# Nanobody design against a putative pre-16S rRNA nuclease

The target is a putative pre-16S rRNA nuclease from Candidatus Buchananbacteria, and the sequence shown may be only one domain of it. The binder is a nanobody. Residues are numbered sequentially along each chain.

Target sequence: MKLLGLDYGEAKIGLAIGDLDSGVATPYGVIKNLGWNNVIHEIKNISDQEGITKIIVGVPVNPASLESEQIRKIENFIWQLKAKTGLEVLGQDERFSTQAAQKLIAKNRAHDDEVSAMLILQNYFDSPSK

Starting binder sequence: QVQLQESGGGLVQPGGSLRLSCAASGSTSSIDSMGWYRQAPGKQREQVATIDNDGDIYYADSVKGRFTISRDNAKNTVYLQMNSLKPEDTAVYYCNALIDVNLYLTRRSWGQGTQVTVSS

Every structure and every binding outcome described here was computed; nothing was measured in the laboratory.

## Step 1: arginine 108 to asparagine

Changing arginine 108 to asparagine was predicted to bind far worse, so the starting sequence remained the working design. Arg108 sits in CDR3. Its backbone hydrogen-bonded to the backbone of target Tyr28, while its side chain packed against target Glu114 and formed a salt bridge with it. The asparagine variant gave no placement reliable enough to read contacts from. A likely reason for the large loss is charge: asparagine is polar but neutral, so it cannot replace a salt bridge to an acidic residue.

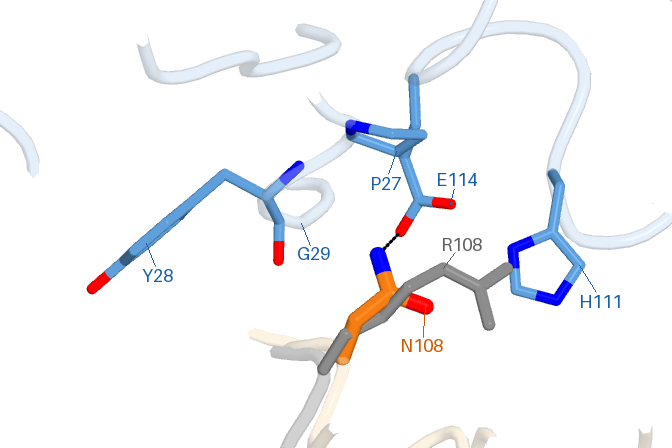
Arginine 108 to asparagine, with the old side chain in gray, the new one in orange and target residues, including Tyr28 and Glu114, in blue. These views use one predicted model apiece and draw its polar contacts as dashes; the discussion ignores those that don't recur across predictions.

## Step 2: leucine 103 to isoleucine

With leucine 103 changed to isoleucine, predicted binding was essentially unchanged, and the mutation was not carried forward. Leu103 is also in CDR3, but it made only glancing contact with target Lys32. Isoleucine touched Lys32 just as lightly, along with Leu34. The two side chains are similar in size and equally hydrophobic, which probably explains why so little changed at this edge of the interface.

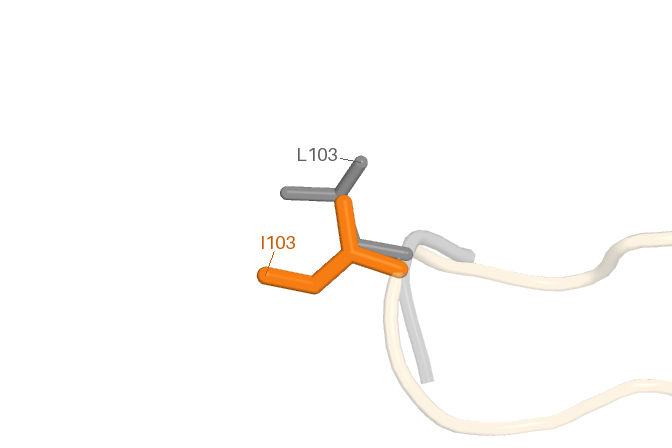
Leucine 103 to isoleucine, a position with no target residue close enough to be drawn.

## Step 3: asparagine 102 to glycine

Replacing asparagine 102 with glycine was expected to reduce affinity severely, and the working design stayed as it was. In that design, Asn102, near the start of the CDR3 contact stretch, hydrogen-bonded to target Glu42, a helix residue. No trustworthy placement was predicted for the variant, so its new contacts are unknown. Glycine has no side chain with which to offer a polar partner to Glu42, and losing that partner may account for much of the damage.

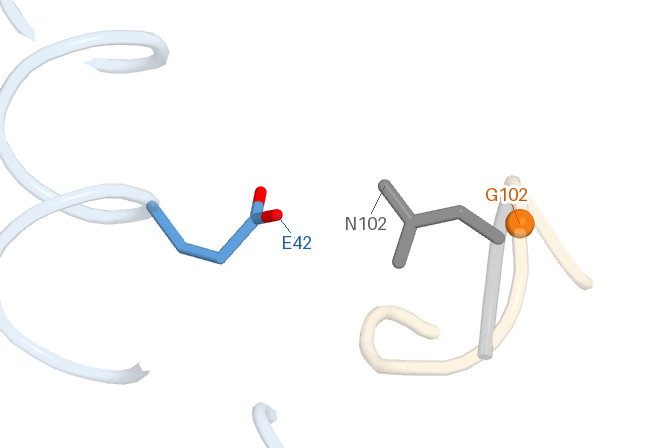
Asparagine 102 to glycine, beside target Glu42.

## Step 4: tyrosine 58 to leucine

The predicted effect of changing tyrosine 58 to leucine was neutral, and the working design kept its tyrosine. Tyr58, in CDR2, lay only lightly against target Asn108. Leucine packed more firmly there, against Asn108 and Arg109. Elsewhere, binder Arg107 lost its hydrogen bond to target Tyr28. The gain and the loss may have offset each other, though the contacts alone cannot settle that.

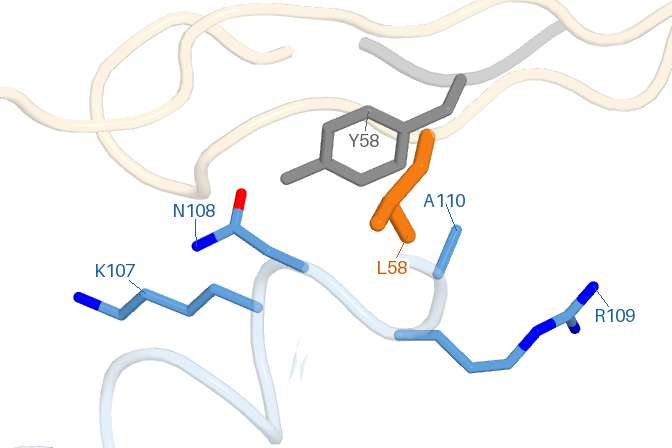
Tyrosine 58 to leucine, near target Lys107, Asn108, Arg109 and Ala110.

## Step 5: tyrosine 104 to phenylalanine

Tyrosine 104 to phenylalanine left predicted binding about where it was, so the mutation was not adopted. Tyr104 is a CDR3 residue whose backbone pairs with the backbone of target Lys32, while its ring packs on Leu34 and Asn38. Phenylalanine kept all of these contacts, although the Arg107 hydrogen bond to target Tyr28 again disappeared. The two residues differ only by a hydroxyl group, so the shared aromatic ring is probably what matters most here.

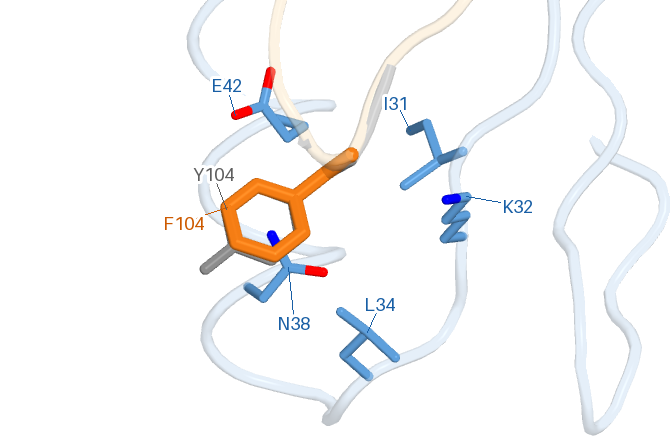
Tyrosine 104 to phenylalanine, with target Lys32, Leu34 and Asn38 among the residues drawn.

## Step 6: leucine 105 to glutamate

When leucine 105 became glutamate, the design was predicted to bind worse, and the leucine stayed. Leu105 points from CDR3 toward the target's Ile46, a hydrophobic helix residue, and packed against it. The glutamate variant had no dependable predicted placement. Putting a negative charge where a hydrophobic side chain had met isoleucine is a plausible cause of the loss.

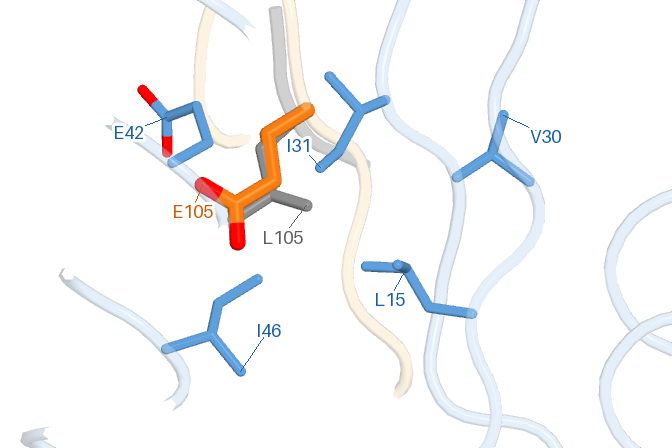
Leucine 105 to glutamate, with the variant laid onto the earlier design's pose near target Ile31, Glu42 and Ile46.

## Step 7: arginine 107 to serine

Mutation of arginine 107 to serine had a strongly negative predicted effect, and the working design was retained. This CDR3 arginine packed on target Tyr28, hydrogen-bonded to it, and formed a salt bridge with target Glu50. The serine variant could not be placed with confidence. Serine is short and uncharged, so it cannot supply the same salt bridge, and it offers much less surface to cover Tyr28.

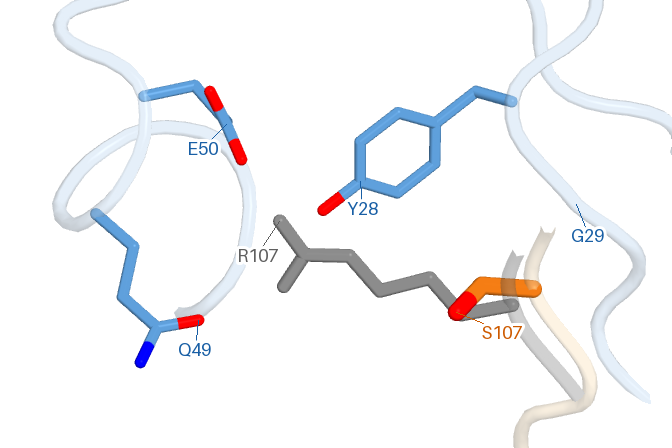
Arginine 107 to serine, close to target Tyr28 and Glu50.

## Step 8: threonine 106 to proline

For threonine 106 to proline, predicted binding was greatly reduced, and the threonine remained. Thr106 contributed through its backbone, which hydrogen-bonded to the backbone of target Val30, a strand residue. With proline, no reliable placement emerged. Proline lacks the backbone N–H of other residues and restricts the chain, so it may have disturbed the pairing between CDR3 and this strand.

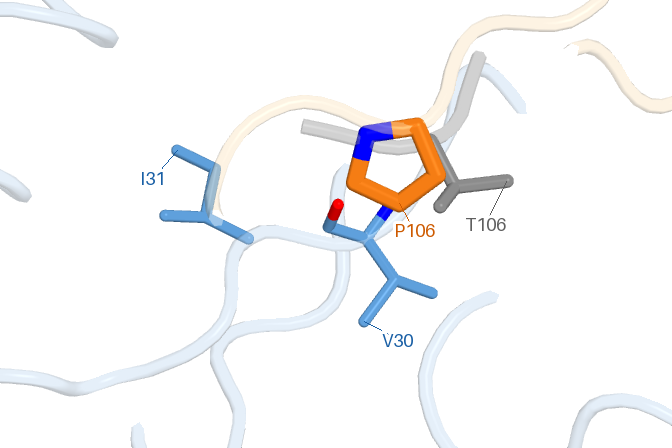
Threonine 106 to proline, with the variant laid onto the earlier design's pose beside target Val30 and Ile31.

## Step 9: threonine 106 to glutamate

Threonine 106 to glutamate was predicted to bind better, and the variant became the working design. The backbone hydrogen bond to target Val30 survived the change. In addition, binder Tyr104 gained a hydrogen bond to target Asn38. Glutamate's own side chain made no new steady contact, so the source of the improvement is uncertain. One modest inference is that its negative charge suits a neighborhood that includes the positively charged target residue Lys32.

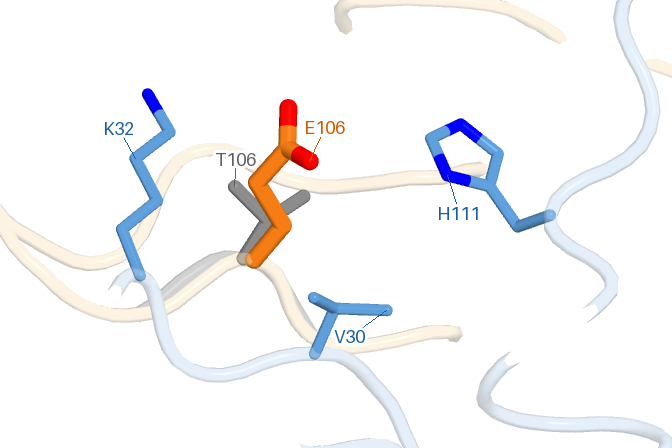
Threonine 106 to glutamate, with target Val30, Lys32 and His111 drawn.

## Step 10: threonine 28 to isoleucine

Threonine 28 to isoleucine produced no real change in predicted binding, so the working design, now carrying Glu106, was left alone. Thr28 lies in CDR1 and had no steady contact with the target; neither did the isoleucine. The Arg107 hydrogen bond to target Tyr28 was lost elsewhere, without a clear cost. A position this far from the target has little direct influence to exert.

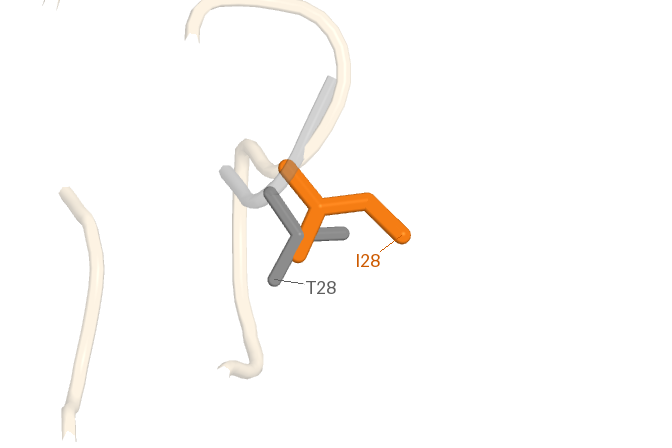
Threonine 28 to isoleucine, a position with no target residue close enough to be drawn.

## Step 11: arginine 108 to glutamate

Changing arginine 108 to glutamate was expected to reduce affinity drastically, and the arginine was kept. The working design still had its Arg108 salt bridge to target Glu114 and its backbone pairing with target Tyr28. The variant yielded no confident placement. Here the charge was reversed, not merely removed as with asparagine, and two negative side chains would be expected to repel each other.

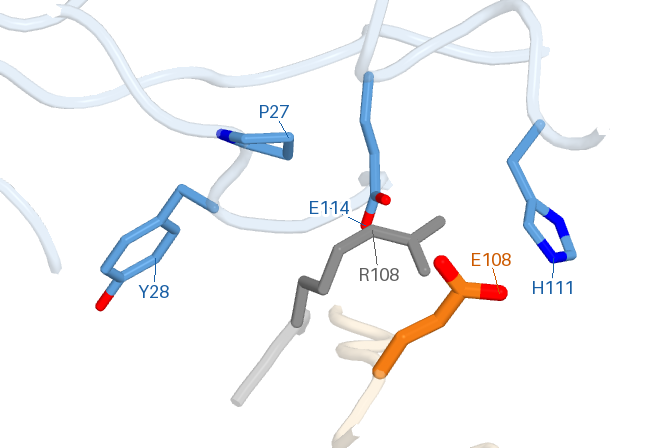
Arginine 108 to glutamate, facing target Tyr28, His111 and Glu114.

## Step 12: leucine 105 to phenylalanine

Leucine 105 to phenylalanine improved predicted binding, and the mutation was added to the working design. Leucine had packed only on target Ile46. Phenylalanine reached Tyr28, Gly29 and Ile31 as well, joining the strand to the helix. The hydrogen bonds from Tyr104 to Asn38 and from Arg107 to Tyr28 were both lost, yet the prediction still rose. The broader hydrophobic contact of a larger, aromatic side chain is the likely reason.

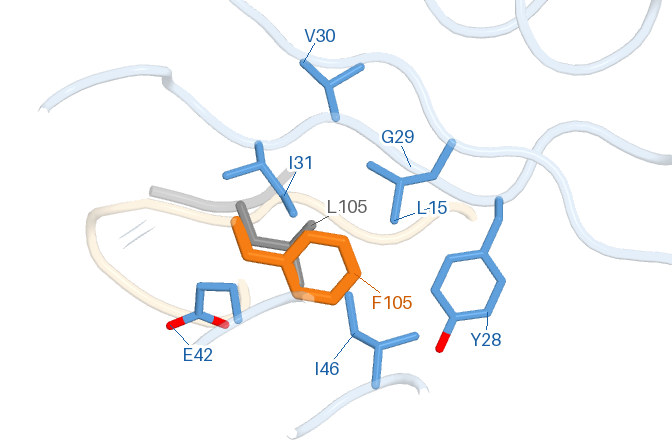
Leucine 105 to phenylalanine, among target Tyr28, Gly29, Ile31 and Ile46.

## Step 13: leucine 98 to valine, tyrosine 104 to threonine and phenylalanine 105 to tyrosine

Together, these three CDR3 mutations were predicted to bind far worse, and none was carried forward. Leu98 had brushed target His111 and Glu114; valine made no steady contact. Thr104 kept the backbone pairing with Lys32 and packing on Leu34 but lost Asn38. Tyr105 held Ile31 and Ile46 and added Glu42, but gave up Tyr28 and Gly29, while Arg108 newly packed on Tyr28. Lost packing is a reasonable overall explanation, but this step cannot divide the blame.

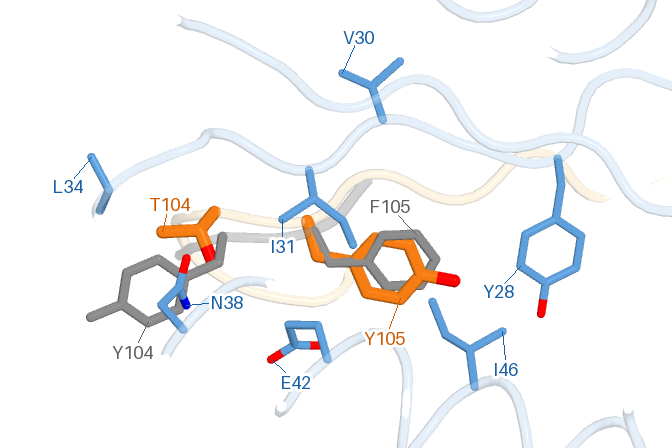
Phenylalanine 105 to tyrosine and tyrosine 104 to threonine, with target Leu34, Asn38, Glu42 and Ile46 among the residues drawn.

## Step 14: phenylalanine 105 to tyrosine

Phenylalanine 105 to tyrosine, tested alone, was predicted to reduce affinity, and the working design kept Phe105. Tyrosine packed on target Leu15, Ile31, Glu42 and Ile46, but no longer on Tyr28 or Gly29. Its added hydroxyl makes the ring more polar, which may suit this largely hydrophobic patch less well. The loss was smaller than that of the triple mutant, so the changes at 98 and 104 probably added harm, in shares that remain unknown.

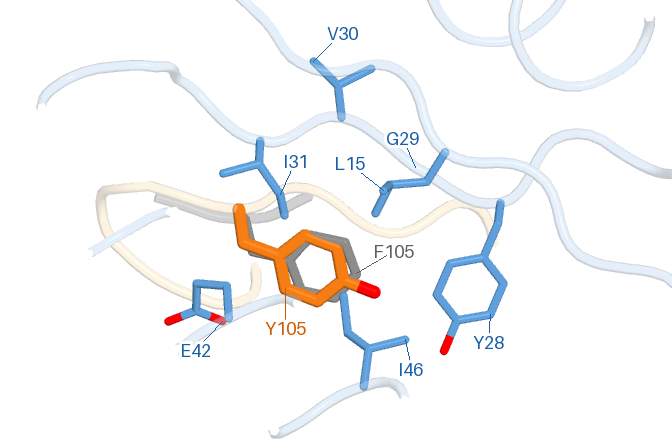
Phenylalanine 105 to tyrosine, near target Leu15, Tyr28, Ile31, Glu42 and Ile46.

## Step 15: aspartate 32 to glutamine, aspartate 52 to threonine and aspartate 56 to arginine

This trio, one mutation in CDR1 and two in CDR2, was predicted to bind better and was taken into the working design. None of the three positions had steady target contact before or after. The gains appeared in the framework: Tyr37 packed on and hydrogen-bonded to target Asp112, and the Gln47 side chain hydrogen-bonded to that residue's backbone. Gln44 lost packing on Leu119. Removing three negative charges may have eased the approach to acidic Asp112, but the contacts do not prove it or show which mutation mattered.

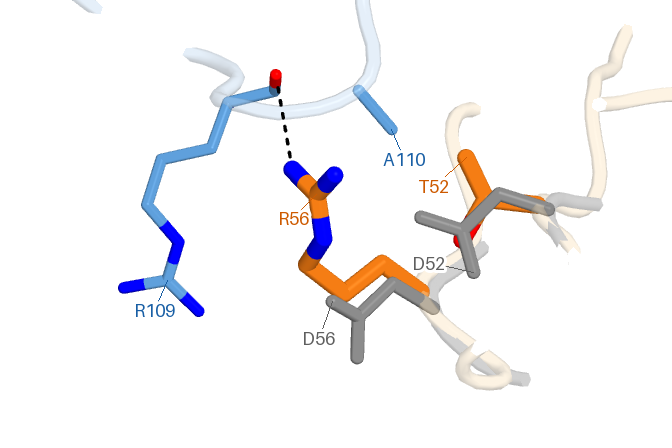
Aspartate 56 to arginine and aspartate 52 to threonine, with the old binder laid onto the new pose near target Arg109 and Ala110.

## The final design

The best design overall was the one from step 15. It carries Gln32, Thr52, Arg56, Phe105 and Glu106, and was predicted to bind far better than the starting sequence.

Final binder sequence: QVQLQESGGGLVQPGGSLRLSCAASGSTSSIQSMGWYRQAPGKQREQVATITNDGRIYYADSVKGRFTISRDNAKNTVYLQMNSLKPEDTAVYYCNALIDVNLYFERRSWGQGTQVTVSS

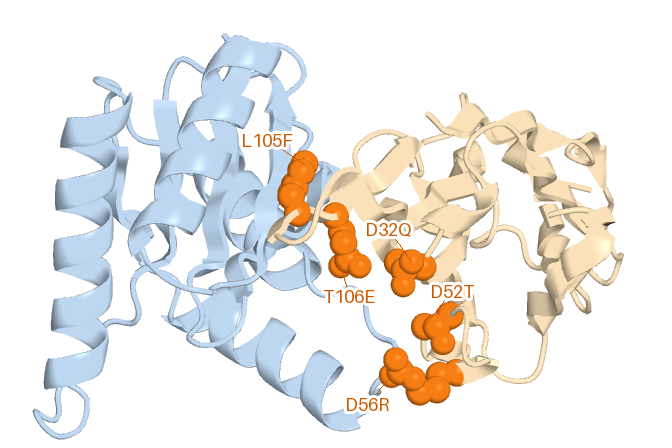
The whole final complex, with the target in pale blue, the binder in pale orange and the side chains that differ from the start as orange spheres.

## What this target wants from a binder

The predictions favor a CDR3 that runs along target residues 28 to 32, pairing backbone to backbone at binder positions 104, 106 and 108. Position 106 accepted glutamate but not proline, so the backbone there should stay free to pair.

Positions 107 and 108 call for arginine. In the final model, Arg107 bridges to Glu50, and Arg108 to both Asp112 and Glu114. Neutral serine at 107, and neutral or acidic replacements at 108, were all predicted to be very costly. Asn102 also looks worth keeping for Glu42, though only glycine was tried in its place.

Position 105 favors a large, purely hydrophobic aromatic side chain against Tyr28, Gly29, Ile31 and Ile46. Phenylalanine outranked both leucine and tyrosine, and a charged residue there is best avoided. Position 104 tolerates tyrosine or phenylalanine; threonine appeared only within a poor combination, so its own cost is unresolved.

Tyr37 and Gln47 are worth preserving for their contacts with Asp112. Fewer acidic residues in CDR1 and CDR2 may help, but that rests on one combined step. Positions 28, 58 and 103 tolerated the single changes tried. The Arg107 hydrogen bond to Tyr28 seems dispensable, since it vanished in several variants whose predicted binding held steady or improved.